Researcher: How does an antibody grip a mostly helical surface where acidic and basic side chains lie among small nonpolar patches? Burying a charge is costly unless it finds a partner. The target is a bacterial NIPSNAP family protein: MITCVIEYDIDPFQIQEFTRYAQAWPTIIERCGGDLTGYYVPHEGATTHGLALINFPSLAAYEQYRQALRQDPDAQKNIEFSRQTRCIRKECRSFLRRV

The starting Fv is: VH: DVQLQESGPSLVKPSQTLSLTCSVTGDSISRGLWSWIRKFPGNRLEYMGYVGMGGRTRYNPSLKSRISITRDTSKNQYYLDLNSVTTEDTATYYCANDGRIYWGQGTLVTVSA VL: DIVLTQSPATLSVTPGNSVSLSCRASQSIYDVLHWYQQKSHESPRLLIKYADDLLSGIPSRFRGRGRGTRFRLSINSVETEDFGMYFCQQVAQRILTFGGGTKLEIK

Modeller: Every structure and outcome here is computed, with no laboratory measurement behind it. Numbering is sequential along each chain. Binder residues carry VH or VL, and the rest belong to the target.

At the start, VH Y50, VH R58 and VL R94 converge on E30. VL D31 pairs with R20, VL K49 with D74, and VL D53 with K77. This design is our first reference.

Researcher: Is VH G32P + VL I29F likely to harm binding?

Modeller: Yes, it is predicted to be very harmful. Before and after, VH 32 in CDR-H1 only grazes R31, and VL 29 in CDR-L1 only grazes Q23. The backbone hydrogen bond between VL S28 and Q23 disappears. Those contacts explain little, though a rigid proline or bulky ring could distort its loop.

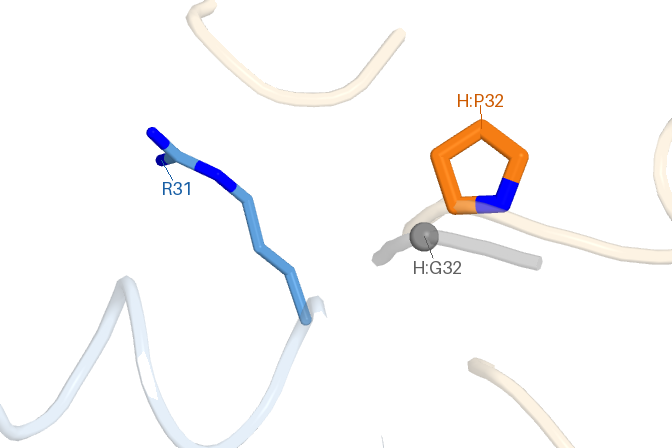
VH G32P beside R31, with the old side chain gray, the new one orange and target residues blue. Dashes in these pictures mark polar contacts in a single prediction; a bond that most other predictions lack is treated as absent in the text.

Researcher: Would ordering VH Y50L + VL L96N give me a better binder?

Modeller: No, a far worse one is predicted. Leucine has no hydroxyl to keep the hydrogen bond from VH Y50, in CDR-H2, to E30. In CDR-L3, asparagine gives up the light touch of VL L96 on T27, and VL R94 stops packing against P26 and E30. Either change could be responsible.

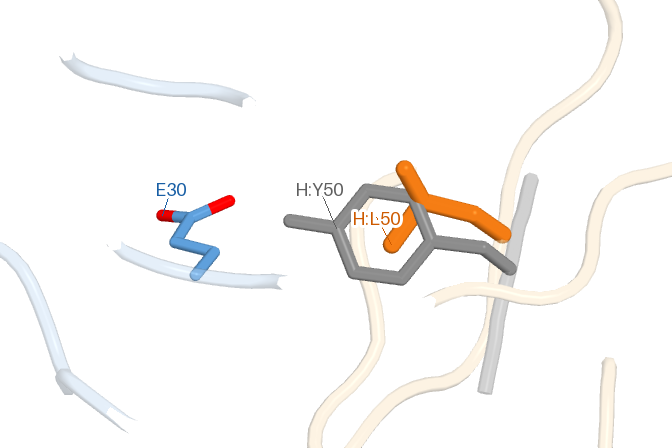
VH Y50L with target E30.

Researcher: Evaluate VH R58K + VL V32F: better, worse or equivalent?

Modeller: Equivalent, as modelled. Lysine at VH 58 in CDR-H2 drops the salt bridge to E30. The phenylalanine in CDR-L1 rests against R20, Q23 and A24, which valine scarcely reaches, but VL S28 loses its bond to Q23 and VL Y30 leaves Q16 and F81. Gains and losses may cancel. The reference stays.

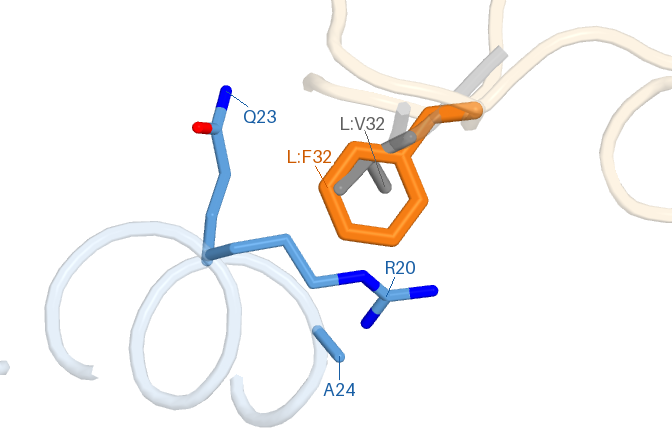
VL V32F with R20, Q23 and A24.

Researcher: Is VH L33D + VL L96A likely to hurt?

Modeller: Yes, severely, the predictions say. VH L33 in CDR-H1 lies against E30 and R31, while aspartate keeps only R31, adding a hydrogen bond to its backbone. Alanine at VL 96 no longer reaches T27, and VL R94 stops packing on L36. New polar contacts from VH R56 and VH R58 apparently cannot compensate.

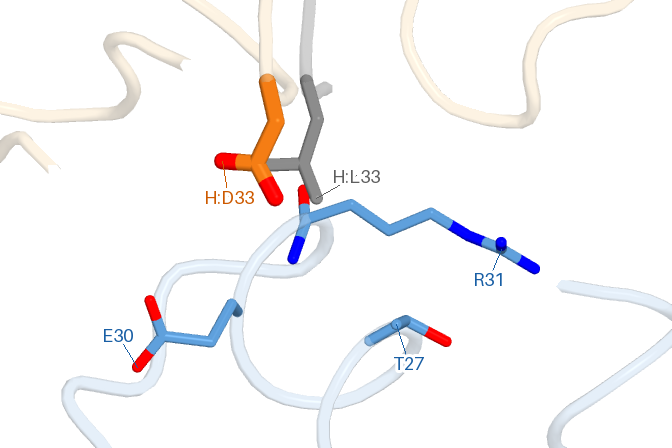
VH L33D with T27, E30 and R31.

Researcher: Would VH G52A + VH G54Y be a better binder to order?

Modeller: Yes, a better one is expected. Neither CDR-H2 glycine has a lasting contact. The alanine now brushes E30, and the tyrosine lies against P57 in a target loop. Aromatic rings pair well with proline, and replacing glycines may steady the CDR, but the credit cannot be divided. This variant becomes the reference.

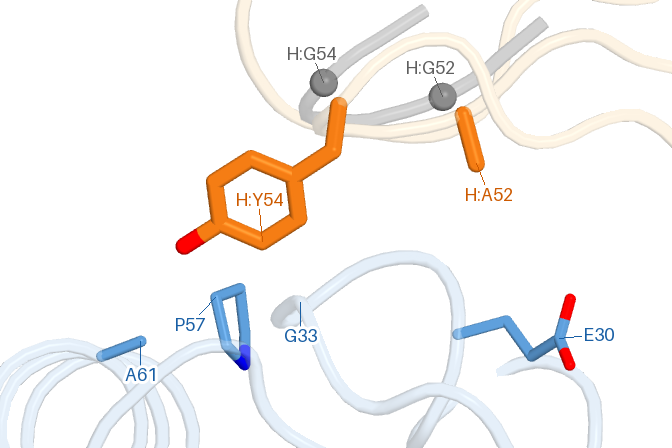
VH G54Y + VH G52A with E30, G33, P57 and A61.

Researcher: How does VL Y30S + VL R94K compare?

Modeller: It is predicted to bind better. In CDR-L1, tyrosine packs against Q16 and R20. Serine keeps R20 and hydrogen bonds to Q23, with a backbone bond as well. Lysine at VL 94 gives up the salt bridge to E30 and the packing on P26 and L36, yet still lies against E30 and bonds to the L36 backbone. VL V32 settles onto Q23 and A24, and VH R58 pairs with D35. Smaller side chains may let the helical surface sit closer. Both changes join the reference.

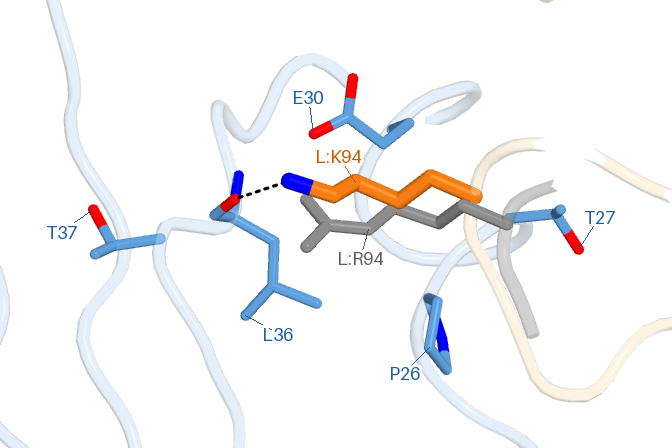
VL R94K with P26, T27, E30, L36 and T37.

Researcher: Is VL A92Y + VL K94R likely to be harmful?

Modeller: Yes, the prediction is for weaker binding. In CDR-L3, tyrosine adds P26 to alanine's contact with Q23. Arginine regains the E30 salt bridge and spreads over P26, T27 and L36. VL V91 gains a backbone bond to T27, but VL L96 loses its packing there. The extra bulk may crowd the loop, so a fuller set of contacts need not mean a better fit.

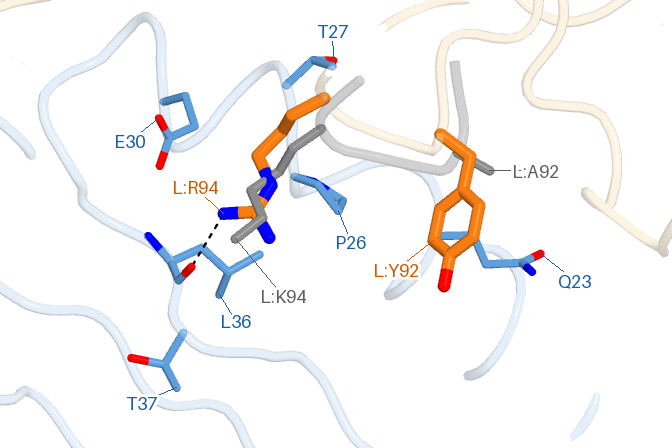
VL K94R + VL A92Y with Q23, P26, T27, E30, L36 and T37.

Researcher: Would ordering VH R56E + VL D31W improve on the reference?

Modeller: No, it is expected to be much worse. In the reference, VH R56 in CDR-H2 pairs with E30, bonds to the G34 backbone and lies against D35, while VL D31 in CDR-L1 pairs with R20. The variant cannot be placed reliably, so its contacts are unknown. Plausibly, glutamate is repelled by the acidic patch, and tryptophan leaves R20 without a counter-charge.

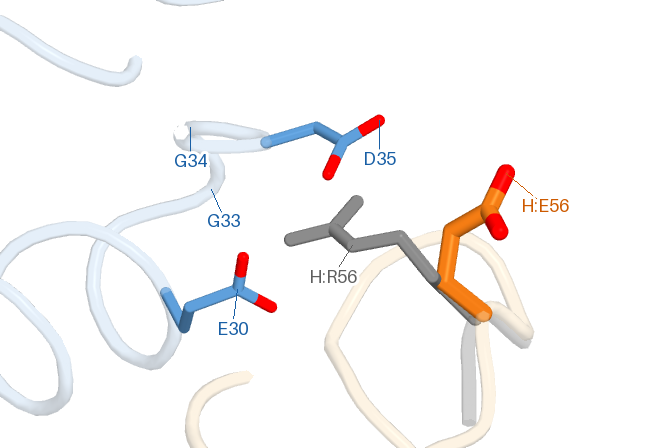
VH R56E with E30, G33, G34 and D35.

Researcher: Better, worse or equivalent for VH R58K + VH D98G?

Modeller: Predicted to be equivalent. Lysine keeps none of the arginine's salt bridges to E30 and D35, and VH 98 in CDR-H3 only skims R31 as either residue. VL S30 loses its backbone bond to Q23, but VL K94 now pairs with E30, perhaps covering for the arginine. Neither change is kept.

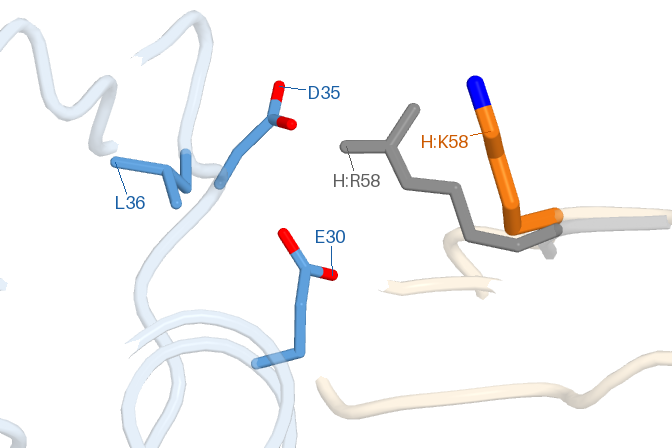
VH R58K with E30, D35 and L36.

Researcher: Is VH L33D + VL K94L likely to damage binding?

Modeller: No, it is modelled as neutral, and the reference stands. Aspartate again keeps R31 and loses E30. Leucine at VL 94 trades lysine's bond to the L36 backbone for packing across P26, T27 and E30. Since VH L33D is tolerated here, suspicion for the earlier drop shifts toward VL L96A, although the backgrounds differ.

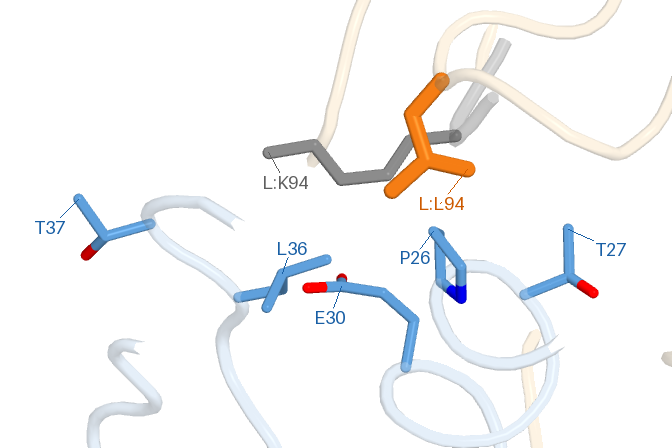
VL K94L with P26, T27, E30, L36 and T37.

Researcher: Would I get a better binder by ordering VH R100P + VL L96P?

Modeller: Yes, according to the prediction. VH 100 in CDR-H3 has no persistent target contact either way, and proline at VL 96 sits against T27 as leucine does. The contacts leave the gain unexplained, though prolines may hold the loops in a suitable shape. This variant is the new reference.

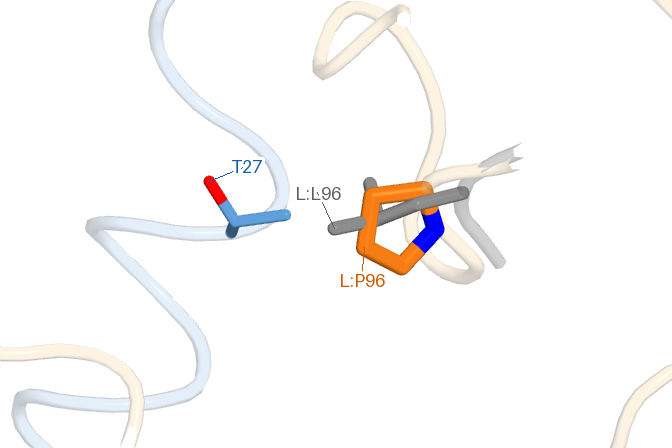
VL L96P with target T27.

Researcher: Evaluate VH L33T + VH Y54G.

Modeller: The computed binding is about the same. Threonine preserves leucine's packing on E30 and R31, and VH D98 closes onto R31. Glycine forfeits the tyrosine's contacts with P57 and A61 and its hydrogen bond to Q64. Either the fit around R31 compensates, or the tyrosine contributes less than its contacts suggest. The reference is unchanged.

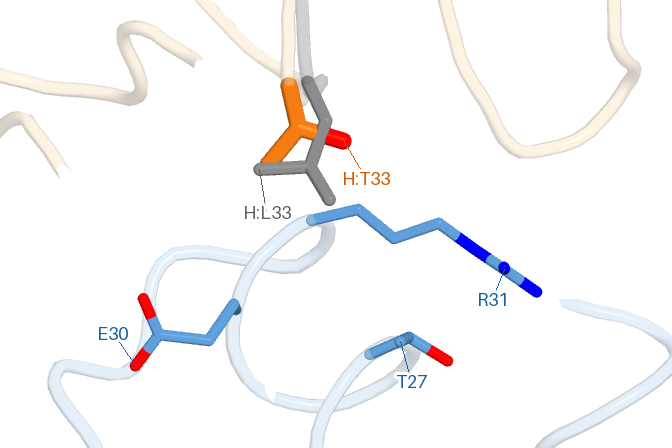
VH L33T with T27, E30 and R31.

Researcher: Is VL D52S + VL A92P likely to be detrimental?

Modeller: No, the predicted effect is neutral. VL 52 in CDR-L2 makes no regular contact as either residue. Proline at VL 92 meets Q23 as alanine does, though VL K94 stops packing on E30. A compact residue seems to fit here, but neither change is carried forward.

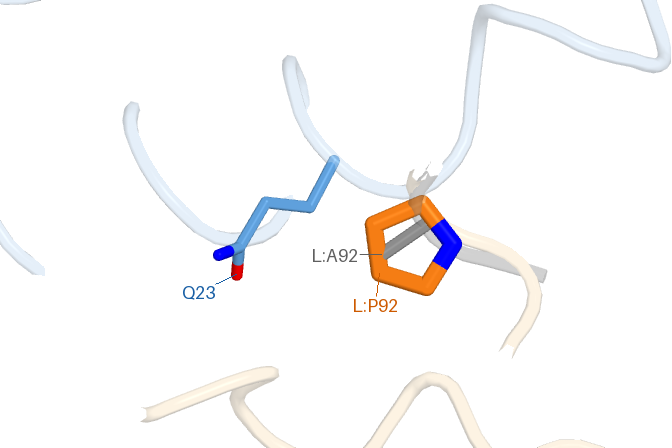
VL A92P with target Q23.

Researcher: Would ordering VH R58G + VL Y50F get me a better binder?

Modeller: No, an equivalent one is expected, so the reference holds. Glycine removes the salt bridges to E30 and D35 and a bond to the L36 backbone. VL K94 picks up both acids, which suggests overlapping roles. In CDR-L2, phenylalanine rests on D74 just as tyrosine does, so that hydroxyl looks dispensable.

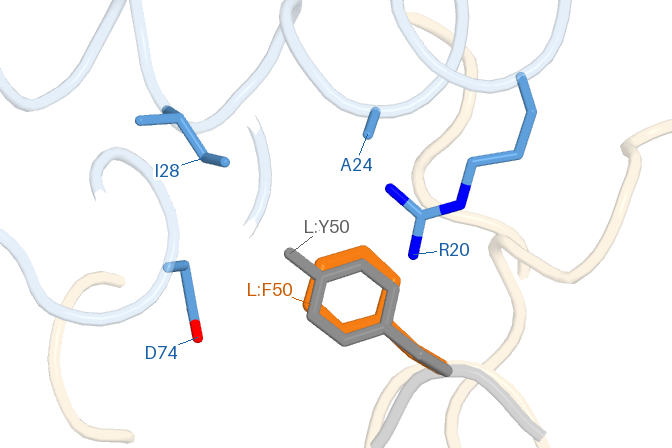
VL Y50F with R20, A24, I28 and D74.

Researcher: What is the verdict on VH Y54W + VL I29K?

Modeller: A worse binder is predicted. Tryptophan still covers P57 and A61, but only packs against Q64 where tyrosine forms a hydrogen bond. Lysine, like isoleucine, hardly reaches Q23. Because losing the tyrosine is tolerated in another variant, I suspect excess bulk at VH 54 or a charge at VL 29, a position that usually supports CDR-L1 from within.

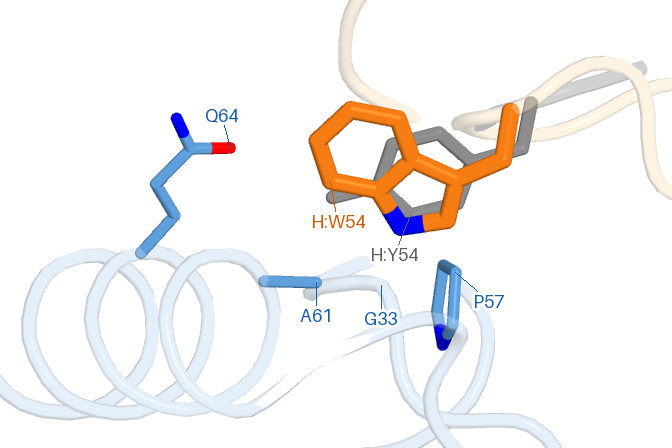
VH Y54W with G33, P57, A61 and Q64.

Researcher: Which design comes out best, and what does this target want?

Modeller: The best carries VH G52A + VH G54Y + VH R100P + VL Y30S + VL R94K + VL L96P. It has a confident modelled interface and is predicted to bind far better than the start. Its sequence is: VH: DVQLQESGPSLVKPSQTLSLTCSVTGDSISRGLWSWIRKFPGNRLEYMGYVAMYGRTRYNPSLKSRISITRDTSKNQYYLDLNSVTTEDTATYYCANDGPIYWGQGTLVTVSA VL: DIVLTQSPATLSVTPGNSVSLSCRASQSISDVLHWYQQKSHESPRLLIKYADDLLSGIPSRFRGRGRGTRFRLSINSVETEDFGMYFCQQVAQKIPTFGGGTKLEIK

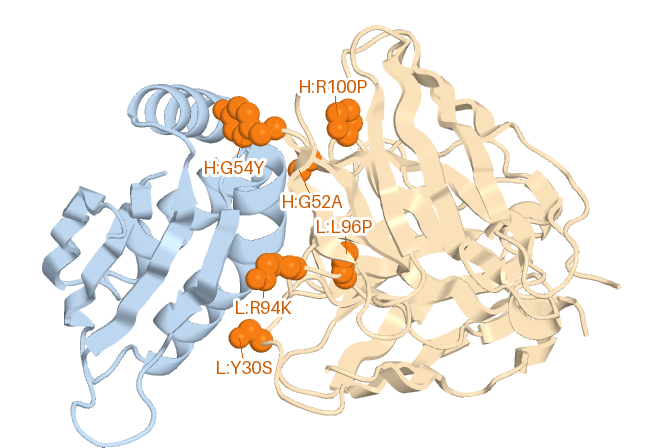
The whole final complex, with the target pale blue, the binder pale orange and side chains that differ from the start as orange spheres.

Modeller: Since the changes come in pairs, single-position lessons are inferences. The predictions favor positive charge and hydrogen bond donors around E30 and D35, with arginine at VH 56, tyrosine at VH 50, and support from VH R58 or VL K94, either of which appears replaceable. They also retain complementary charges at VL D31, VL K49 and VL D53, facing R20, D74 and K77, though the last two positions are never varied.

Along the helical stretch from Q23 to T27, they favor compact residues: serine at VL 30, alanine or proline at VL 92, and proline or leucine at VL 96. VH A52 and VH P100 may help through loop shape, while the reach of VH Y54 toward P57 seems optional.

The predictions argue against variants that strip the charge pairing at VH 56 and VL 31, lose the contact between VL 96 and T27, enlarge VL 92 and VL 94 together, or disturb VL I29 and VH G32.